The target was L-dopachrome isomerase from Endopterygota.

Target sequence: MPHFRLETNVPQESIPKDFPITLCKILAKSLGKPLNYCVATVVGGVNMSFGGTTEPAAQATLMSIGALGVAENKKHSKALFEAVEQAIGVPANRMYILYQNSPTSDVGFNGTTFHDLFG

Starting minibinder: LEIDAQGVSPAEQERALRLVRRLKDAPPEIVEAKFYKINGHVVFAIWDPKDDQRYFILRRGRLYELTPDNRLVLANQ

The predicted pose of the binder on its target:
Amino acid sequence: MPHFRLETNVPQESIPKDFPITLCKILAKSLGKPLNYCVATVVGGVNMSFGGTTEPAAQATLMSIGALGVAENKKHSKALFEAVEQAIGVPANRMYILYQNSPTSDVGFNGTTFHDLFG
Amino acid sequence: LEIDAQGVSPAEQERALRLVRRLKDAPPEIVEAKFYKINGHVVFAIWDPKDDQRYFILRRGRLYELTPDNRLVLANQ
Repeated sequence: MPHFRLETNVPQESIPKDFPITLCKILAKSLGKPLNYCVATVVGGVNMSFGGTTEPAAQATLMSIGALGVAENKKHSKALFEAVEQAIGVPANRMYILYQNSPTSDVGFNGTTFHDLFG
Repeated sequence: LEIDAQGVSPAEQERALRLVRRLKDAPPEIVEAKFYKINGHVVFAIWDPKDDQRYFILRRGRLYELTPDNRLVLANQ
């Protein structure tokens, strides 16, 4: 159910091809979600400024059905910021993550919504 | 056993783990669990020492497991 979407001005060629797989494993562990329902998207080469400069930067959204909150998002941030900096060199102070909680009715899957699967 | 929980009481955690340990295919050891709620239902993941994950929903006193082929099935006790 979670989707992590990352956009960055780091060139696509500089992003490890297995980085989305690594991100899915981090999502499953940090959120306590099934790996098979995790999606990670990494888009490089974006025309982006952070703070008025074009040094390496990123903007991300983590949508999840639950498992988000004040304390929880700090734990998710620790894992995700470390993984992004290690994989593509974006410093933690040049990246945002928007955490977005979705109800089961608002996430479609397999021709229906997660409301039908979770009741 | 390392537990991380959001909005799930110790009593709810213990009940859920007790139901998992009673399964015919119960894992011999659980080393980590994460608990939270979706629409008031207790939902949780567990990991064994090989880092194999299983995922469950406790709904109306019944334990359901999400299978690797994305089906939610009543867990076999």

Every structure and binding outcome described here was predicted by computation, and none was measured.

The first candidate, Tyr55His/Ile57Leu/Pro68Ala/Leu72Met, was predicted to bind more weakly than the starting design. The binder's Tyr55, on strand 4, had rested against the target's Met1, Lys33, Pro34 and Phe118, and the smaller histidine reached only Lys33 and Pro34. Leu57 and Ala68 kept the contacts of the residues they replaced, while Met72 settled against the target's Leu117. Elsewhere, the binder's Gln6 and Tyr36 each lost a hydrogen bond. Thinner packing at position 55 was a plausible cause, though the four changes could not be separated. The starting design remained the current lead.

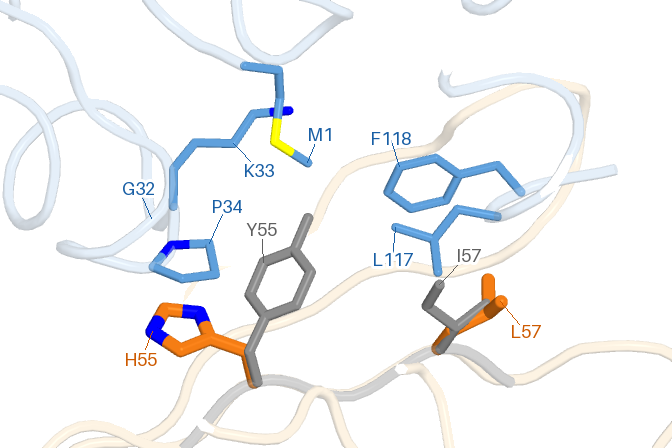
Tyr55His and Ile57Leu near the target's Met1, Lys33, Pro34 and Phe118, with old side chains in gray, new ones in orange and target residues in blue. Dashes in these pictures mark polar contacts in a single prediction; only those that persist from model to model count as bonds in the text.

With Ala45Glu, predicted affinity fell sharply. The binder's Ala45, on strand 3, had sat against the target's Gly32, and with glutamate there the complex could no longer be modelled with confidence. Glycine has no side chain, so whatever faces it comes close to the backbone. A long, charged side chain probably found neither room nor compensation for the water it had to shed.

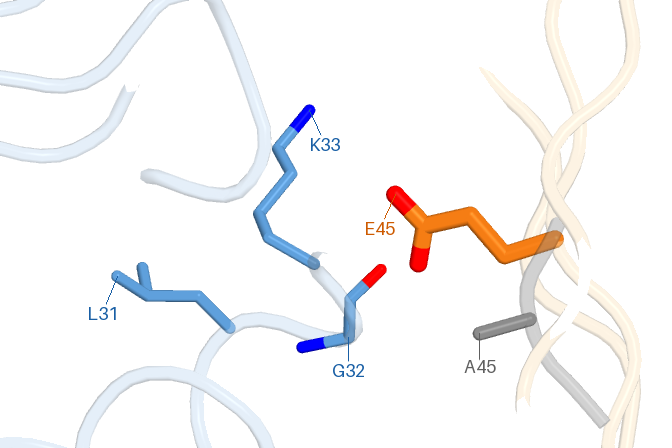
Ala45Glu beside the target's Leu31, Gly32 and Lys33.

Glu32Gln/Asp51Lys/Tyr55Ile/Leu66Val was predicted to be strongly deleterious. In the current lead, Glu32 and Asp51 both formed salt bridges with the target's Lys29. This candidate neutralized one acid and gave the other position a charge likely to repel that lysine. It also shrank the binder's Tyr55 and Leu66, which had both touched the target's Pro34. No reliable binding arrangement emerged, so the damage could have come from charge, packing or both.

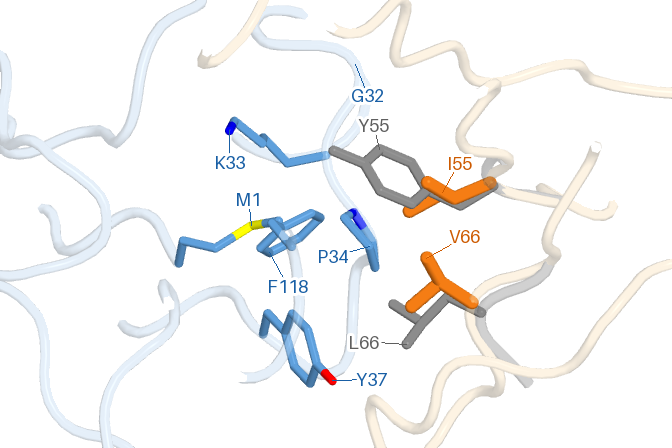
Tyr55Ile and Leu66Val, laid onto the current lead's pose, with the target's Met1, Pro34, Tyr37 and Phe118.

The single change Lys34Tyr gave a design predicted to bind much more weakly. On binder strand 2, the lysine had lain along the target's Lys29, Ser30 and Gly32. Tyrosine left Lys29, kept the other two and added the target's Leu31 and Lys75. Those contacts did not explain so large a drop, although a rigid ring may have suited this helix end less well than a flexible chain tipped with a positive charge.

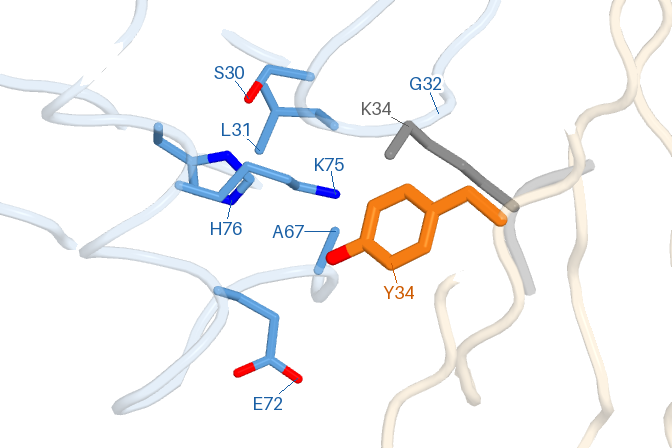
Lys34Tyr among the target's Ser30, Leu31, Gly32 and Lys75.

Predicted affinity also fell with Asn39Asp. This binder loop residue formed a hydrogen bond with the target's Thr104 both before and after, but the binder's Tyr55 lost touch with the target's Phe118. Aspartate has nearly the shape of asparagine, so the likely trouble was its negative charge or the loss of the amide's ability to donate hydrogen bonds.

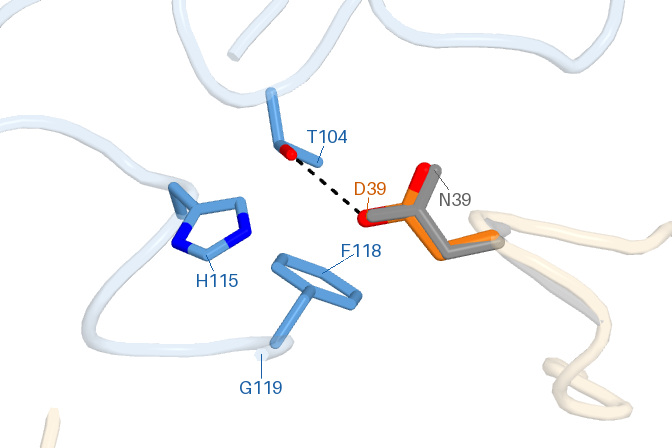
Asn39Asp with the target's Thr104, His115, Phe118 and Gly119.

The next candidate, Ile38Leu/Asp51Lys/Tyr55Met/Arg59Glu, was predicted to bind far more weakly. It could not be placed on the target with confidence, leaving only the old contacts as clues. The binder's Ile38 had nestled against the target's Ile65 and Phe118, while Arg59 had only grazed the target's Leu117 and Phe118. Once again, an acid paired with the target's Lys29 became a lysine and the ring at binder position 55 disappeared, which made those two changes suspects without isolating either.

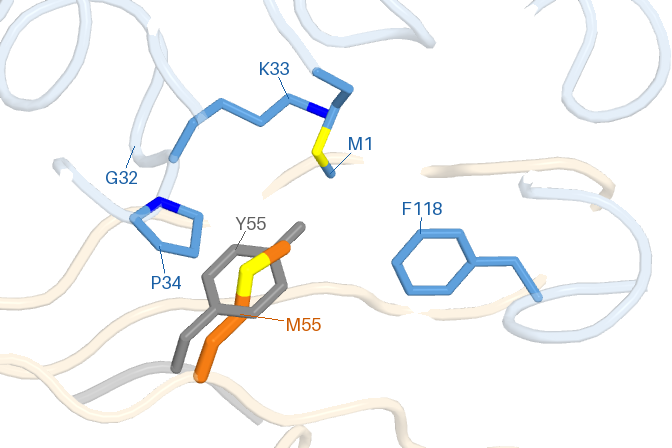
Tyr55Met, one of this candidate's changes, near the target's Met1, Lys33, Pro34 and Phe118.

Asp4Ala/Gln6Thr/Gln53His/Arg59Trp also brought a steep fall in predicted affinity. On binder strand 1, Asp4 had formed a salt bridge with the target's Lys75, and Gln6 had hydrogen-bonded to the target's Glu72 and Leu68 backbone. On strand 4, Gln53 had hydrogen-bonded to the target's backbone at Lys33 and Leu35, a job that histidine might struggle to copy. The bulky tryptophan could also have interfered, but there was no trustworthy model of the complex to settle it.

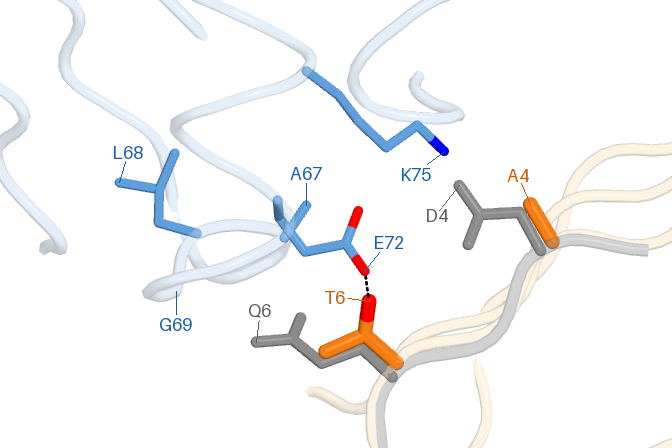
Gln6Thr and Asp4Ala opposite the target's Ala67, Leu68, Glu72 and Lys75.

Pro68Leu was predicted to be neutral. This binder loop position hydrogen-bonded to the target's Asn36 through its own backbone, and leucine preserved that bond, which probably explained why the side chain mattered little. New contacts from the binder's Leu66 to the target's Leu117, and from the binder's Asn70 to the target's Asn36, brought no clear advantage. The change was not kept.

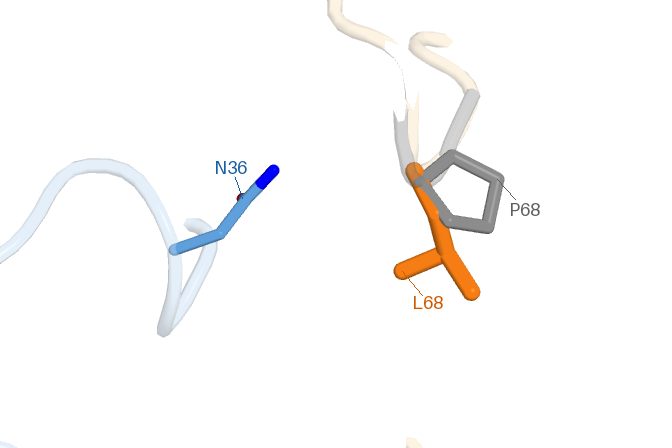
Pro68Leu next to the target's Asn36.

Ala45Phe was predicted to be highly deleterious. Where the alanine's methyl group had met the target's Gly32, a large aromatic ring left no credible bound structure. Since glutamate had done the same, size looked like the shared problem: this spot seemed too tight for a big side chain, whether charged or hydrophobic.

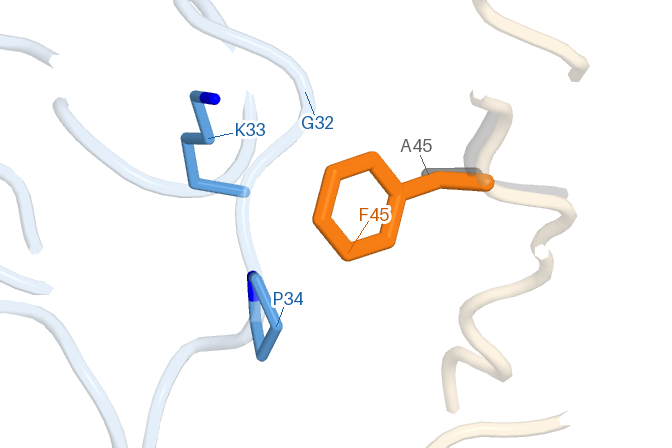
Ala45Phe facing the target's Gly32, Lys33 and Pro34.

With Leu72Phe, predicted affinity rose. The leucine on binder strand 6 had hardly reached the target's Leu117, whereas phenylalanine lay against both Leu117 and Phe118. The larger ring probably closed a gap and covered more of this hydrophobic patch near the target's C-terminus. Contacts shifted elsewhere too: the binder's Lys34 exchanged packing for hydrogen bonds to the backbone of the target's Lys29 and Ser30, and the binder's Gln6 lost its bond to the target's Leu68. This candidate became the current lead, and Phe72 was carried forward.

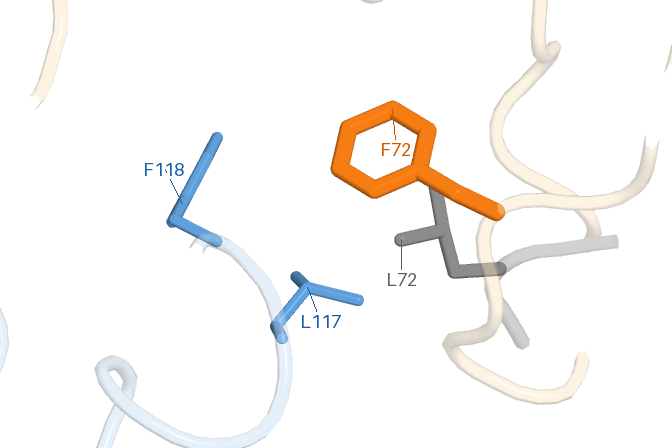
Leu72Phe alongside the target's Leu117 and Phe118.

Built on that lead, Lys34Leu/Tyr36Met/Asp51Trp/Tyr55Ile was predicted to bind much more weakly. The binder's Lys34 and Tyr36 had hydrogen-bonded to the target's backbone at Lys29, Ser30 and Gly32, and Asp51 had paired with the charge of that same Lys29. Their hydrophobic replacements lacked the groups that made those bonds, and the ring of the binder's Tyr55 was gone as well. The modelled complex was too uncertain to read, but the result suggested that this stretch of the target needed polar partners as well as packing.

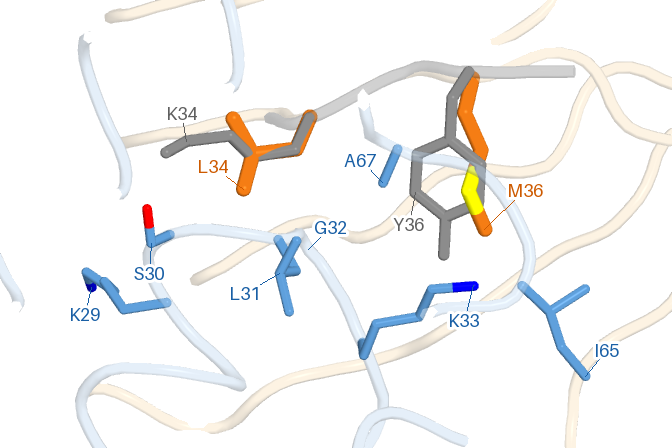
Tyr36Met and Lys34Leu, laid onto the current lead's pose, with the target's Lys29, Ser30, Gly32, Lys33 and Ala67.

On its own, Tyr55Met caused a large fall in predicted affinity. In the current lead, the tyrosine touched the target's Lys33, Pro34 and Phe118, and methionine retained only the latter two. A flexible chain was probably a poor substitute for a broad, flat ring, which fits well against proline and other aromatics. This made the loss of Tyr55 a likelier contributor in the earlier combinations that had replaced it.

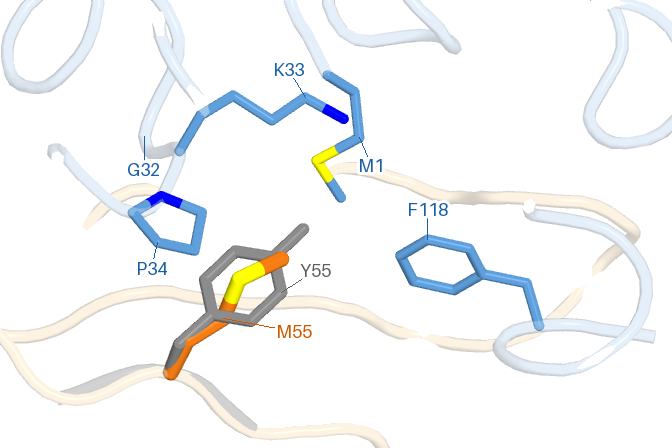
Tyr55Met amid the target's Met1, Gly32, Lys33, Pro34 and Phe118.

Asn70His left predicted affinity about where it was. The asparagine on binder strand 6 had hydrogen-bonded to the target's Tyr37 and leaned against Tyr37 and Phe109, and histidine did the same. Both side chains carry flat polar groups, which apparently made them interchangeable here. The current lead kept its asparagine.

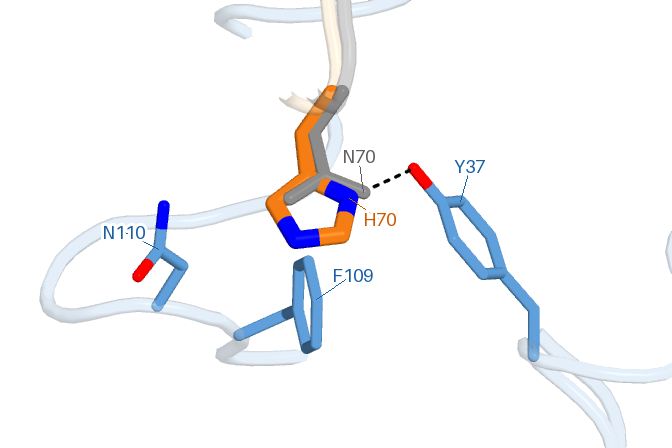
Asn70His by the target's Tyr37, Phe109 and Asn110.

Leu66Trp was predicted to be deleterious. From binder strand 5, leucine had contacted the target's Pro34, Tyr37 and Leu117. Tryptophan kept all of these and also reached the target's Met1, while the binder's Lys34 lost its hydrogen bonds to the target's backbone. The local contacts offered no clear reason for the decline, though the extra bulk may have nudged the binder out of its best fit.

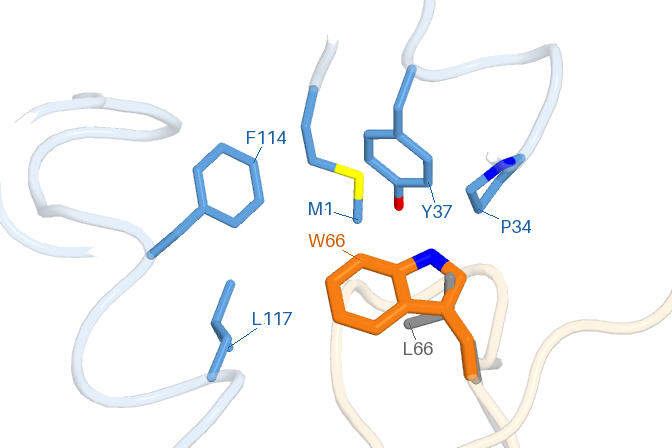
Leu66Trp with the target's Met1, Pro34, Tyr37 and Leu117.

At the same position, Leu66Met was likewise predicted to bind more weakly than the current lead. Methionine held on to the target's Tyr37 but lost Pro34 and Leu117. Together, the two single changes suggested that hydrophobicity was not enough, and that leucine's compact, branched shape fitted this site better than a bigger ring or an unbranched chain.

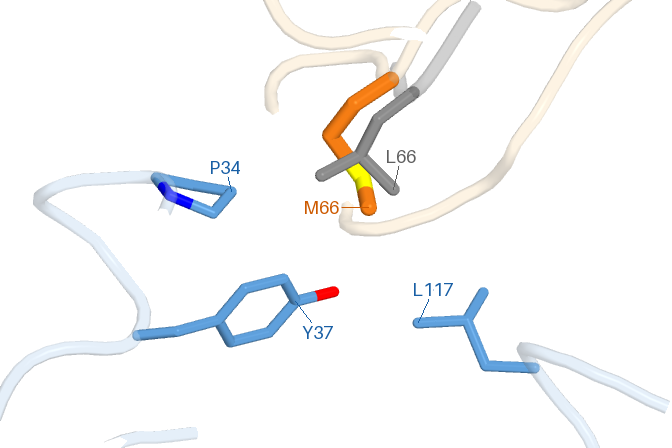
Leu66Met near the target's Pro34, Tyr37 and Leu117.

Asp4Ser/Gln6Leu/Ala45Thr/Asn70His was predicted to bind more tightly and became the current lead. Ser4 gave up the salt bridge with the target's Lys75 and made little contact at all. Leu6 kept glutamine's packing against the target's Glu72 and added Ala67, a natural partner for a nonpolar side chain. Thr45 still sat on the target's Gly32 and now hydrogen-bonded to its backbone, so threonine was apparently small enough to fit where glutamate and phenylalanine had not. His70 preserved asparagine's contacts, and the binder's Lys34 traded its backbone hydrogen bonds for packing. Because Asn70His alone had been neutral, Thr45 and Leu6 were appealing explanations, but neither was tested separately.

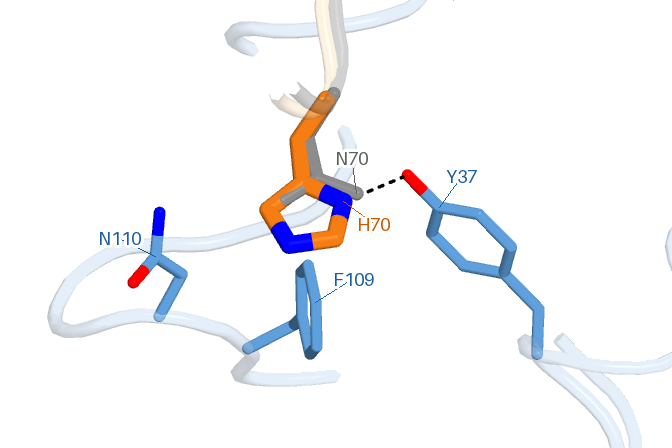
Asn70His, one of this candidate's changes, beside the target's Tyr37, Phe109 and Asn110.

That candidate was the best overall. It carried Asp4Ser/Gln6Leu/Ala45Thr/Asn70His/Leu72Phe, had a confidently modelled interface and was predicted to bind far more tightly than the starting design.

Final minibinder: LEISALGVSPAEQERALRLVRRLKDAPPEIVEAKFYKINGHVVFTIWDPKDDQRYFILRRGRLYELTPDHRFVLANQ

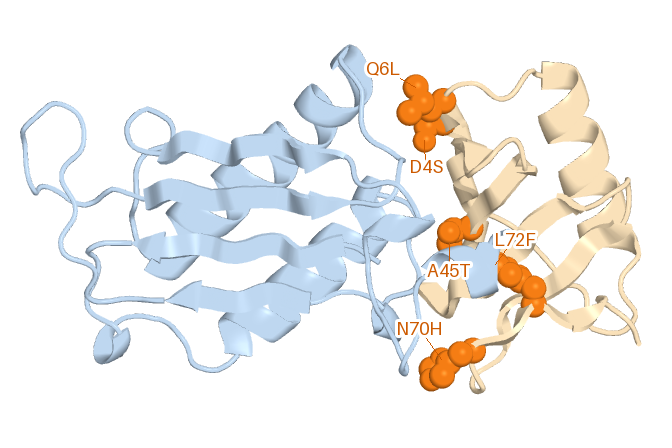
The whole final complex, with the target in pale blue, the binder in pale orange and the side chains that differ from the start as orange spheres.

The predictions favored a binder whose strands closely followed the target from Lys29 to Tyr37 and covered its Leu117 and Phe118. On the binder, the clearest preferences were tyrosine at 55 and leucine at 66, both against the target's Pro34, and phenylalanine at 72 on the C-terminal hydrophobic patch. Position 45 called for a small side chain over the target's Gly32, with threonine offering a hydrogen bond. Lysine was preferred to tyrosine at 34 and asparagine to aspartate at 39, while 70 accepted asparagine or histidine and 68 accepted proline or leucine.

Other binder positions were never tested alone. The favored design kept the acids Glu32 and Asp51 and the aromatic Trp47 around the target's Lys29, used Tyr36 and Gln53 to hydrogen-bond to the target's backbone, and placed the nonpolar Ile38 and Leu6 against the target's Ile65 and Ala67, respectively. The salt bridge to the target's Lys75 appeared dispensable in that setting. The predictions argued against large side chains at binder position 45, replacing Tyr55 or Leu66 and, less certainly, putting a positive charge opposite the target's Lys29. Extra bulk was predicted to help at 72, where a side chain had fallen short of a hydrophobic surface, and to hurt at 34 and 66, where the original residues already made good contact.